Biochemist: What is the starting design, and how does it sit?

Structural biologist: It is a 117-residue nanobody against a DUF192 domain-containing protein from Lentisphaerota. The structures are predictions, and computation, not measurement, decides whether an edit strengthens, weakens or maintains binding.

Biochemist: I have the sequences, each numbered sequentially rather than by an antibody scheme.

Target: MKKILCLVLLLCLAGFAGEGKKARPQYWPLQIGEIFFARLELALNDSERSRGLMHRRELAEDQGMIFVFPQERVLRFWMKNTPLPLDVIFVNRQGVVVAAVHMPPEPPQQPGESDLEYESRLPTYSSGAAAQIAQELRSGMVSQLGLQAGDKISLDIEQLLSLINEE

Starting nanobody: QVQLQESGGGLVQAGGSLRLSCKASGIPLEYLMMTWYRQAPGKERELVALILDEDNPNTVDSVKGRFTISRDNVQNTVYLEMNNLKPEDTAVYYCNAKSLLTNKRYWGQGTQVTVSS

This is the structural model for those sequences.
């Protein structure tokens, strides 16, 4: 992964901001501070958002997932079936970080434990205020980037929202 | 402070029905995951039903089709409707709230349900 200057953002936009060739890109490129996330997967529908990074066992520094919600609201995440520790950054419609938190893994579902019993014991990680975008990143990224509530992230939120409306 | 008050328990004959209520105060239900547990004498406390923050009710298999959890956001109250009650449903029923903001859990004092054969 690269501690790259903002220059790399120009490459990220060529695919659809100026060219708009595909209805949906494979990844959403994003610069946050010194780190360029070249391989953020998109979660644009209920199935993708619910699955998230479940069962993922490793994540490179430039990898993660960006979750796009059709409505701004208090968001709630959990670590169901997610053995990889993660950080999550919640962002409102104006591109402002409303919360940034660490999500450690939980003990996996045990033999004889029903789905309901398992889900009931999982902590939830809330945005605490209205958010429209979430990013799940490699554990430690919030600290490494020095992110806190009130920071602004350069996101083309209207373009992200247009990807939902295309489904 | 989140406080929970259960009501609606009592003595009922097998095959009968009861509706338990759990009134939450201190925080709106939209920030809580609400769960019903029960504990029979000499037994471990067991989960019975929960309702997710999107009004997605669920019950354990042993009571499916007989028990229904629901919520009323205006009254800030969660209900457990229990139908076709059996003696094995005899227990103290506890309401539990988990804050979706802090993950703290809060318990009511419980309400006794006794099903006579």
């Amino acid at each position: 992964m690269k501690k790259i200057l903002c220059l790399v953002l120009l490459l990220c936009l060529a695919g659809f901001a100026g060219e708009g060739k595909k209805a949906r890109p494979q990844y959403w490129p994003l610069q946050i501070g010194e780190i360029f996330f070249a391989r953020l997967e998109l979660a644009l529908n209920d199935s993708e958002r619910s699955r998230g990074l479940m069962h993922r066992r490793e994540l490179a520094e430039d990898q993660g997932m960006i979750f796009v919600f059709p409505q701004e609201r208090v968001l709630r995440f959990w670590m169901k079936n997610t053995p990889l520790p993660l950080d999550v950054i919640f962002v409102n419609r104006q591109g402002v970080v409303v919360a940034a938190v660490h999500m450690p893994p939980e003990p996996p579902q045990q033999p004889g434990e029903s789905d309901l019993e398992y889900e009931s014991r999982l902590p939830t990680y809330s945005s605490g205020a209205a958010a429209q975008i979430a990013q799940e990143l490699r554990s430690g990224m919030v600290s490494q980037l020095g992110l806190q509530a009130g920071d602004k992230i350069s996101l083309d939120i209207e373009q992200l929202l247009s990807l939902i409306n295309e489904e | 402070q989140v406080q929970l008050q259960e009501s609606g328990g009592g003595l009922v004959q097998a095959g009968g029905s009861l509706r338990l209520s759990c009134k939450a105060s201190g925080i709106p239900l939209e920030y809580l995951m609400m769960t019903w547990y029960r504990q029979a004498p000499g037994k471990e406390r067991e989960l019975v039903a929960l309702i997710l923050d999107e009004d997605n009710p669920n019950t354990v298999d042993s009571v499916k089709g007989r028990f229904t959890i629901s919520r009323d956001n205006v009254q800030n109250t969660v209900y457990l409707e229990m139908n076709n009650l059996k003696p094995e449903d005899t227990a103290v029923y506890y309401c539990n709230a988990k804050s979706l903001l802090t993950n703290k859990r809060y318990w009511g004092q419980g309400t006794q349900v006794t099903v006579s054969s």

Structural biologist: The nanobody's CDR1 reaches target loop residues Val74 and Arg76. CDR2 and framework Leu47 rest against a target helix carrying Leu116 and Ser120, while CDR3 hydrogen-bonds along the stretch from Ser120 to Thr124. Each mutant is built on and compared with the incumbent, the best design so far.

Biochemist: What does Asp53Ser + Asp55Gly do in CDR2?

Structural biologist: Computed binding holds about level, so the incumbent stays. Ser53 hydrogen-bonds to target Arg76, which the aspartate only grazed, and position 55 makes no steady contact either way. The binder's Glu54 gains a salt bridge to target Arg73, but its Glu30 loses a backbone hydrogen bond to Arg76, so the changes may cancel.

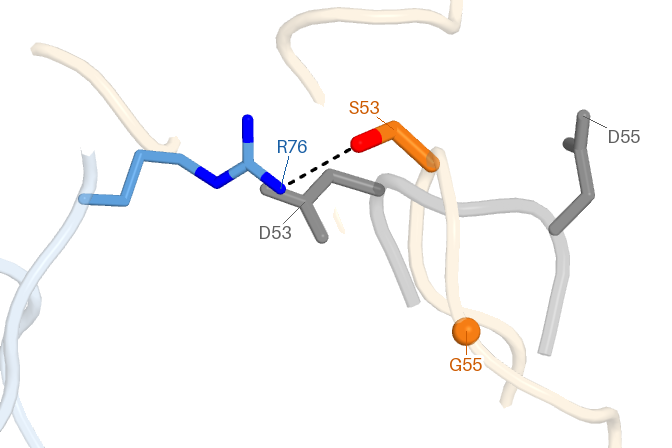
Asp53Ser + Asp55Gly near target Arg76, with old side chains gray, new ones orange and target residues blue. Here and below, any dashes link polar atoms that lie close in one sampled model; the discussion ignores those that don't recur across predictions.

Biochemist: And Leu100Phe, in CDR3?

Structural biologist: Computed binding goes up, and this becomes the incumbent. Like leucine, phenylalanine packs against target Arg76 and Thr124 and bonds to Thr124 through its backbone. The ring may cover those side chains better, and binder Lys98 adds a hydrogen bond to the target's Ser120 backbone.

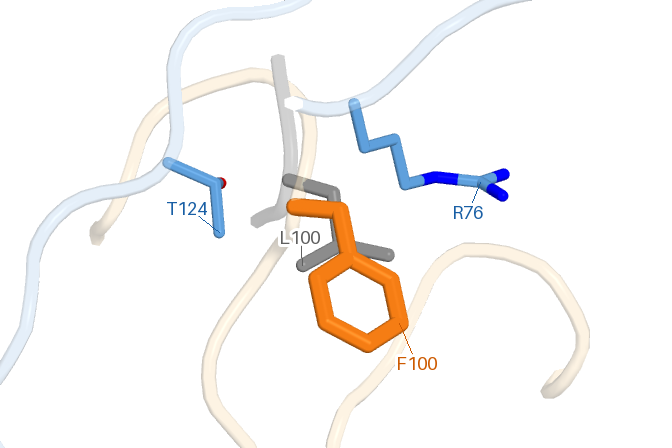
Leu100Phe with target Arg76 and Thr124.

Biochemist: What about Asn103Glu, in the same loop?

Structural biologist: It is computed to be strongly unfavorable. Asn103 lies against target Pro123 and hydrogen-bonds to both the backbone and side chain of Thr124. The mutant has no reliable predicted placement. Glutamate is longer and lacks the amide's hydrogen-bond donor, and either could matter.

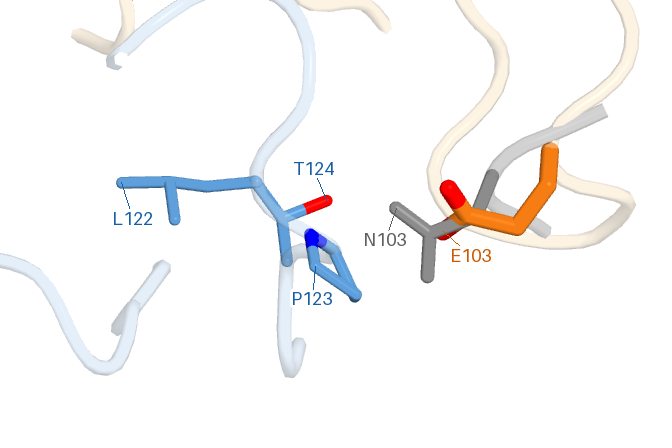
Asn103Glu with target Leu122, Pro123 and Thr124.

Biochemist: How does Tyr31Phe + Arg105Tyr fare, across CDR1 and CDR3?

Structural biologist: Computed binding goes down. Phe31 leans on target Val74, where the incumbent's tyrosine has no steady contact, and Tyr105 keeps arginine's hydrogen bond to the Ser120 backbone. Those contacts don't explain the drop, and neither edit is isolated.

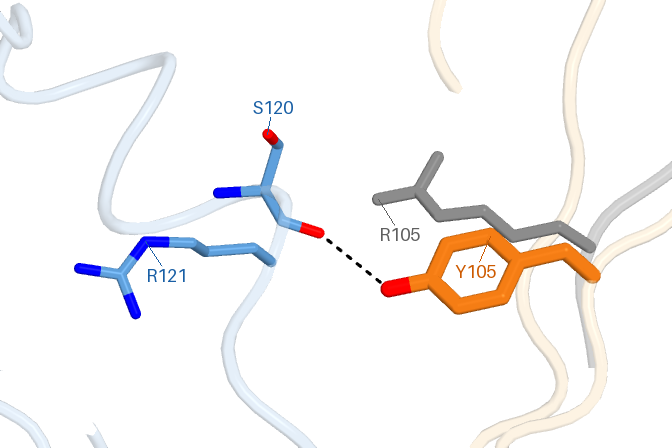
Arg105Tyr with target Ser120 and Arg121.

Biochemist: What of Leu50Tyr + Leu101Thr?

Structural biologist: Computed binding falls steeply. Leu50 in CDR2 rests on target Ser120, while Leu101 in CDR3 only brushes Ser126. The mutant cannot be placed with confidence. A rigid ring may crowd the helix, though the threonine could also contribute.

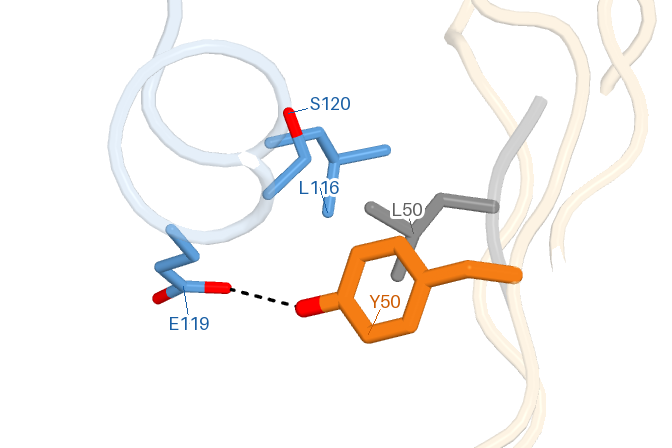
Leu50Tyr with target Leu116, Glu119 and Ser120.

Biochemist: And Asn103Gln?

Structural biologist: That is computed to be very unfavorable, with no trustworthy pose in place of the contacts to Pro123 and Thr124. Glutamine keeps the amide but adds a methylene. Since glutamate shares that length, I infer that this site needs asparagine's short reach.

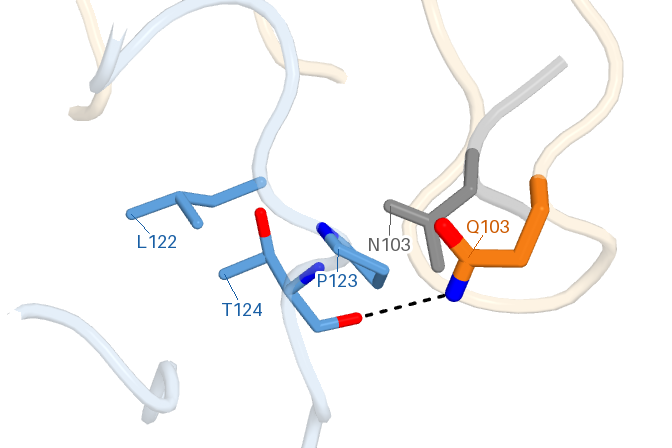
Asn103Gln with target Leu122, Pro123 and Thr124.

Biochemist: What happens with Arg105Leu?

Structural biologist: Computed binding goes far down. Arginine donates a hydrogen bond to the target's Ser120 backbone, whereas leucine's side chain cannot, and it finds no steady contact. This position seems to need a long, polar side chain.

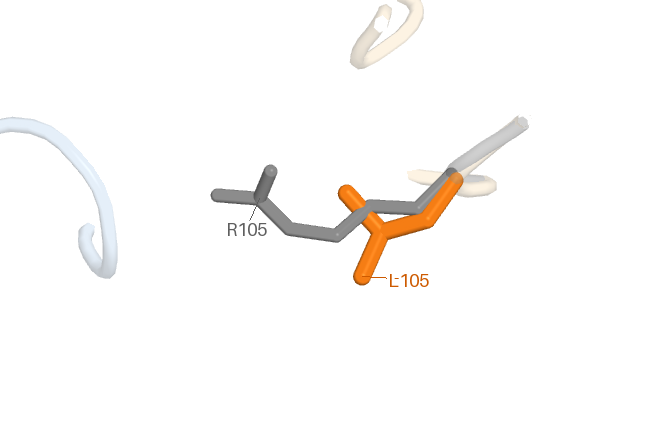
Arg105Leu, with the old binder laid onto the new pose and no target residue close enough to draw.

Biochemist: Back in CDR2, what about Asn58Val?

Structural biologist: The edit is computed to be highly unfavorable. Asn58 packs against target Leu116, and with valine the pose becomes uncertain. A hydrophobic residue might seem a natural partner for leucine, but valine's branching or lack of polarity may disturb the local structure.

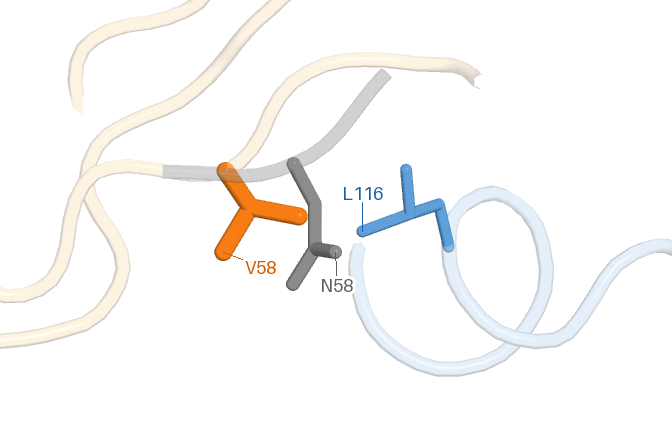
Asn58Val with target Leu116.

Biochemist: And Leu50Met?

Structural biologist: Computed binding rises, giving a new incumbent. Leucine touches only target Ser120 in the preceding incumbent, while methionine reaches Leu116 too. Its flexible, unbranched chain probably follows the helix surface more closely.

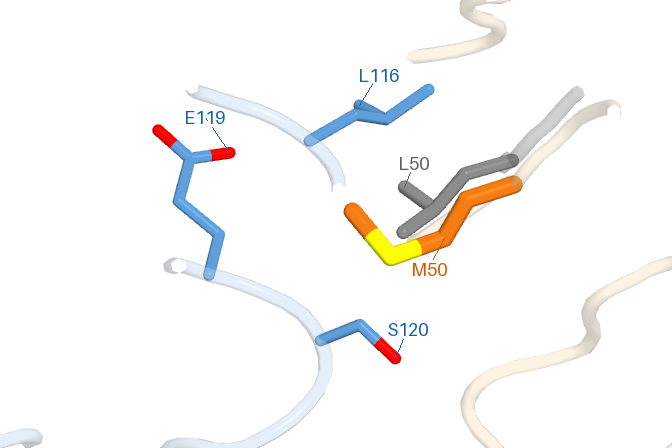
Leu50Met with target Leu116, Glu119 and Ser120.

Biochemist: What does Pro57Ala + Thr59Ala do, also in CDR2?

Structural biologist: The pair is computed to be favorable and is carried forward. Before and after, position 57 has no steady target contact and position 59 only skims Leu116, so contacts don't explain the gain. The loop may settle differently around the binder's Asn58, but neither alanine can take the credit alone.

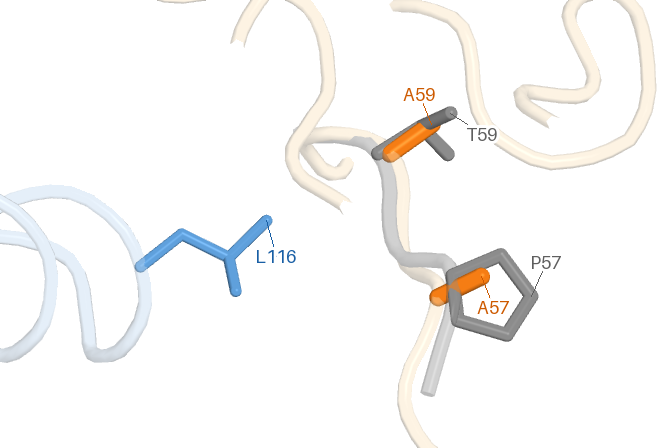
Pro57Ala + Thr59Ala near target Leu116.

Biochemist: How about Met33Thr, in CDR1?

Structural biologist: Computed binding is essentially unchanged, and the incumbent stands. Methionine lies against target Ser120, while the shorter threonine just grazes Arg76. Binder Leu52 gains a backbone hydrogen bond to Arg76 as Lys98 loses its bond to Ser120, which looks like an even trade.

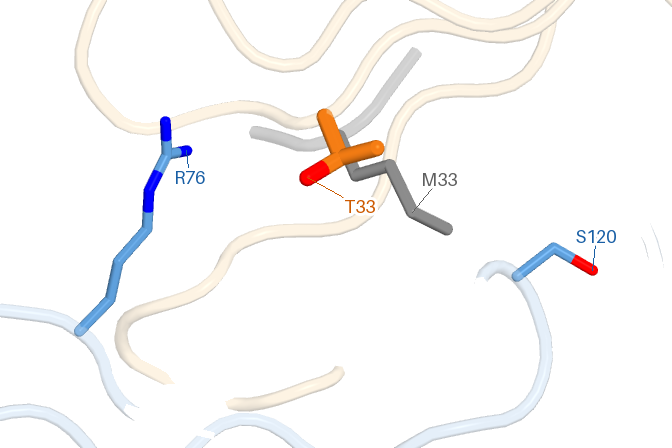
Met33Thr with target Arg76 and Ser120.

Biochemist: And Pro28Lys, in that same loop?

Structural biologist: It is computed to be about neutral and is not kept. Neither residue contacts the target steadily, so the added charge presumably has little to act on.

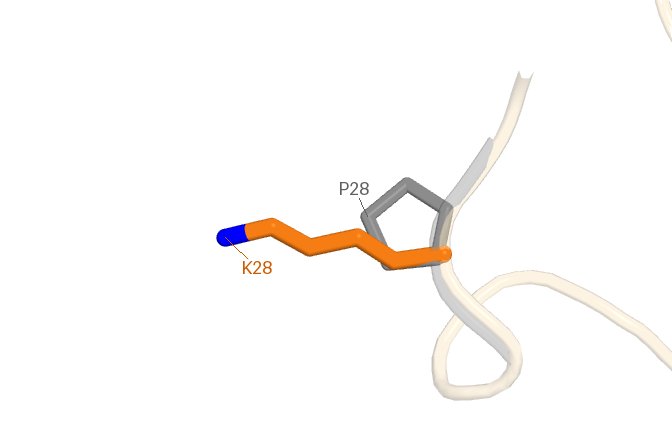
Pro28Lys, with the old binder laid onto the new pose and no target residue near enough to show.

Biochemist: What comes of Tyr31Leu + Asn58Val?

Structural biologist: Computed binding drops sharply. Tyr31 now rests on target Val74, a contact leucine loses, and the bond from binder Lys98 to Ser120 also goes. Val58 still packs against Leu116, but that edit is costly by itself, so the leucine's share is unclear.

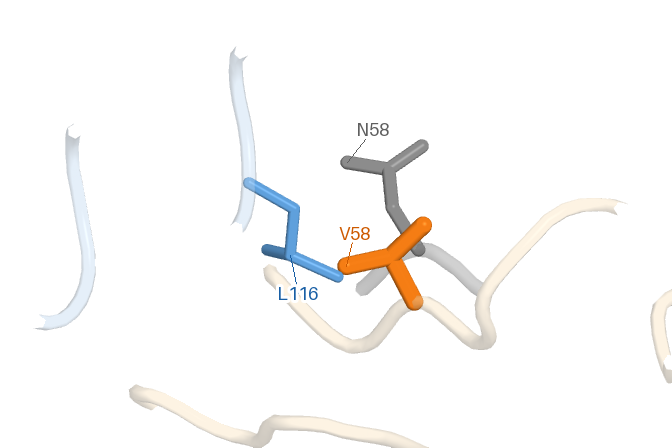
Asn58Val beside target Leu116.

Biochemist: What about Met50Phe?

Structural biologist: It is computed to be markedly unfavorable. Methionine sits against target Ser120, and the phenylalanine mutant has no dependable pose. Together with the tyrosine mutant, this suggests that an aromatic ring fits poorly against the helix here.

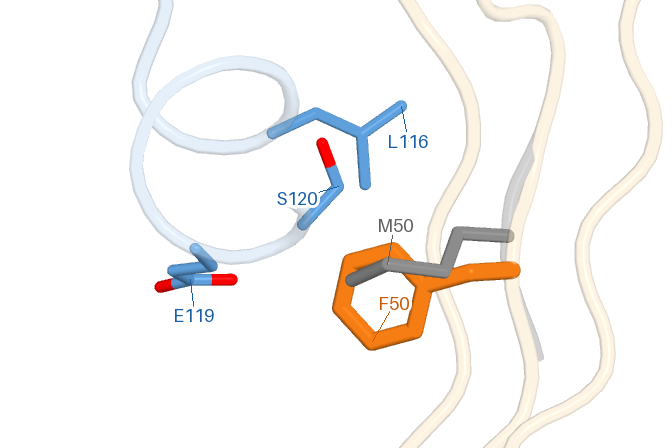
Met50Phe with target Leu116, Glu119 and Ser120.

Biochemist: And Asn58Val + Ala59Trp?

Structural biologist: Computed binding goes down a long way. Asn58 packs against target Leu116 and Ala59 barely reaches it, but the mutant has no convincing placement. Tryptophan's bulk does not rescue the valine, and its own effect is unknown.

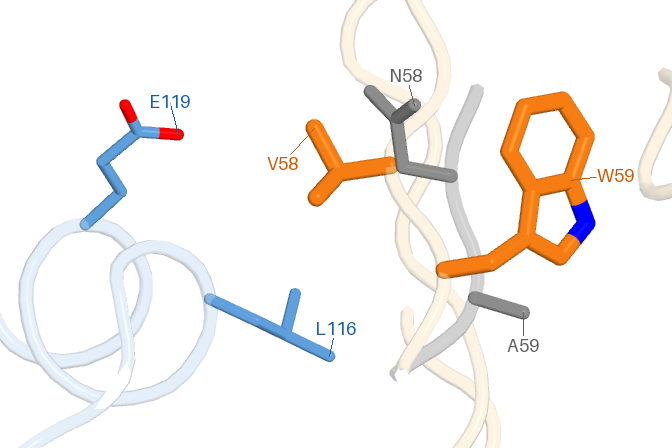
Asn58Val + Ala59Trp with target Leu116 and Glu119.

Biochemist: What does Phe100Trp do?

Structural biologist: Computed binding stays about the same, so phenylalanine remains. Tryptophan keeps the packing on target Arg76 and Thr124 and the backbone bond, and extends to Val74 and Ser126. There seems to be room, but touching more surface brings no clear predicted gain.

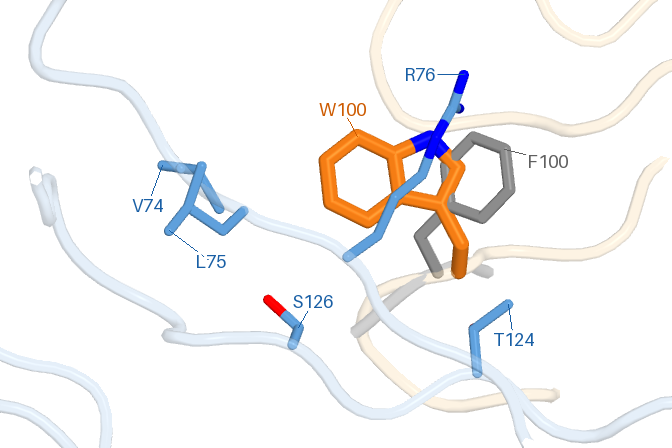
Phe100Trp with target Val74, Arg76, Thr124 and Ser126.

Biochemist: And Ser99Asp + Arg105Tyr, both in CDR3?

Structural biologist: That combination is computed to be strongly unfavorable. Position 99 only brushes target Thr124 either way. Arg105 here bonds to both the backbone and side chain of Ser120, while tyrosine keeps just the backbone bond, and binder Lys98 loses its own bond to Ser120. Those losses may contribute, as may the loop's shift toward negative charge.

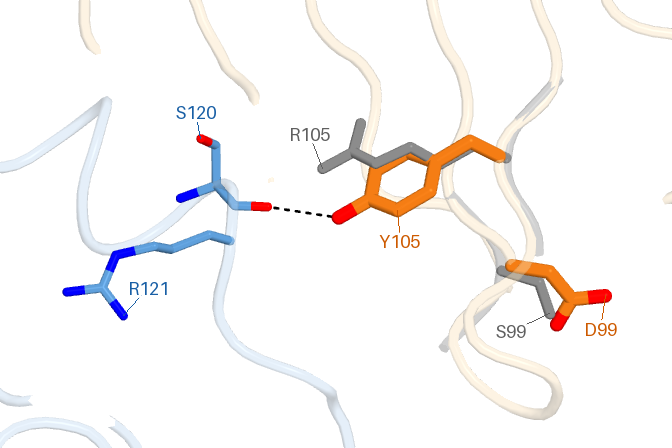
Ser99Asp + Arg105Tyr with target Ser120 and Arg121, the old binder laid onto the new pose.

Biochemist: How does Met33His + Phe100Ile fare?

Structural biologist: Computed binding goes up, and this mutant takes over as incumbent. His33 trades methionine's contact with target Ser120 for packing and a hydrogen bond on Arg76, while Ile100 keeps phenylalanine's contacts. Binder Met50 gains target Glu119 and Leu52 bonds through its backbone to Arg76, though Lys98 loses its Ser120 bond. A closer hold on Arg76 is a plausible reason, but the edits are not separated.

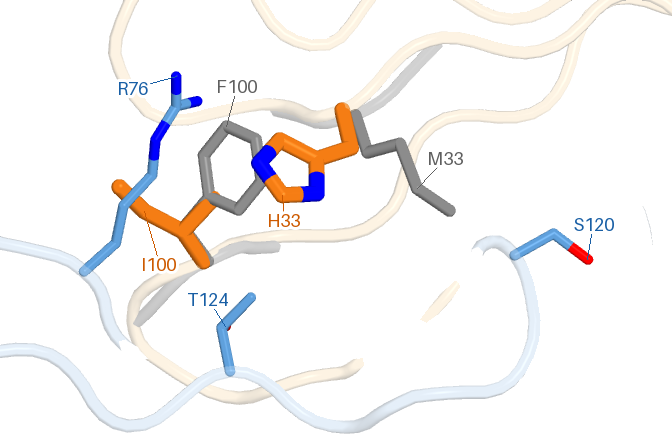
Met33His + Phe100Ile with target Arg76, Ser120 and Thr124.

Biochemist: Which design is best overall?

Structural biologist: That one, which amounts to Met33His + Leu50Met + Pro57Ala + Thr59Ala + Leu100Ile. Its computed binding is far above the starting design's, and its interface is confidently predicted.

Final nanobody: QVQLQESGGGLVQAGGSLRLSCKASGIPLEYLHMTWYRQAPGKERELVAMILDEDNANAVDSVKGRFTISRDNVQNTVYLEMNNLKPEDTAVYYCNAKSILTNKRYWGQGTQVTVSS

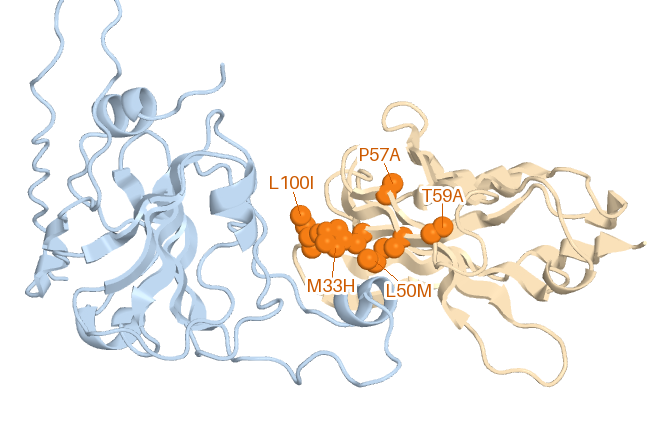
The whole final complex, with the target pale blue, the binder pale orange and side chains that differ from the start as orange spheres.

Biochemist: So what does this target want from a binder?

Structural biologist: The predictions favor holding three areas. Along the target's Ser120 to Thr124, they favor hydrogen bonding from the binder's Lys98, short Asn103 and long Arg105, with a hydrophobic residue at 100 spanning Thr124 and Arg76. On the helix, they favor flexible Met50 against Glu119 and Ser120, and Asn58 and Leu47 against Leu116, with the alanine pair at 57 and 59 nearby. Around target Arg76, the best design uses His33, the Leu52 backbone and a salt bridge from Asp53, flanked by Tyr31 on Val74 and Leu52 on Trp78.

They argue against aromatic rings at 50, valine at 58, lengthening Asn103 and replacing Arg105, most clearly with leucine.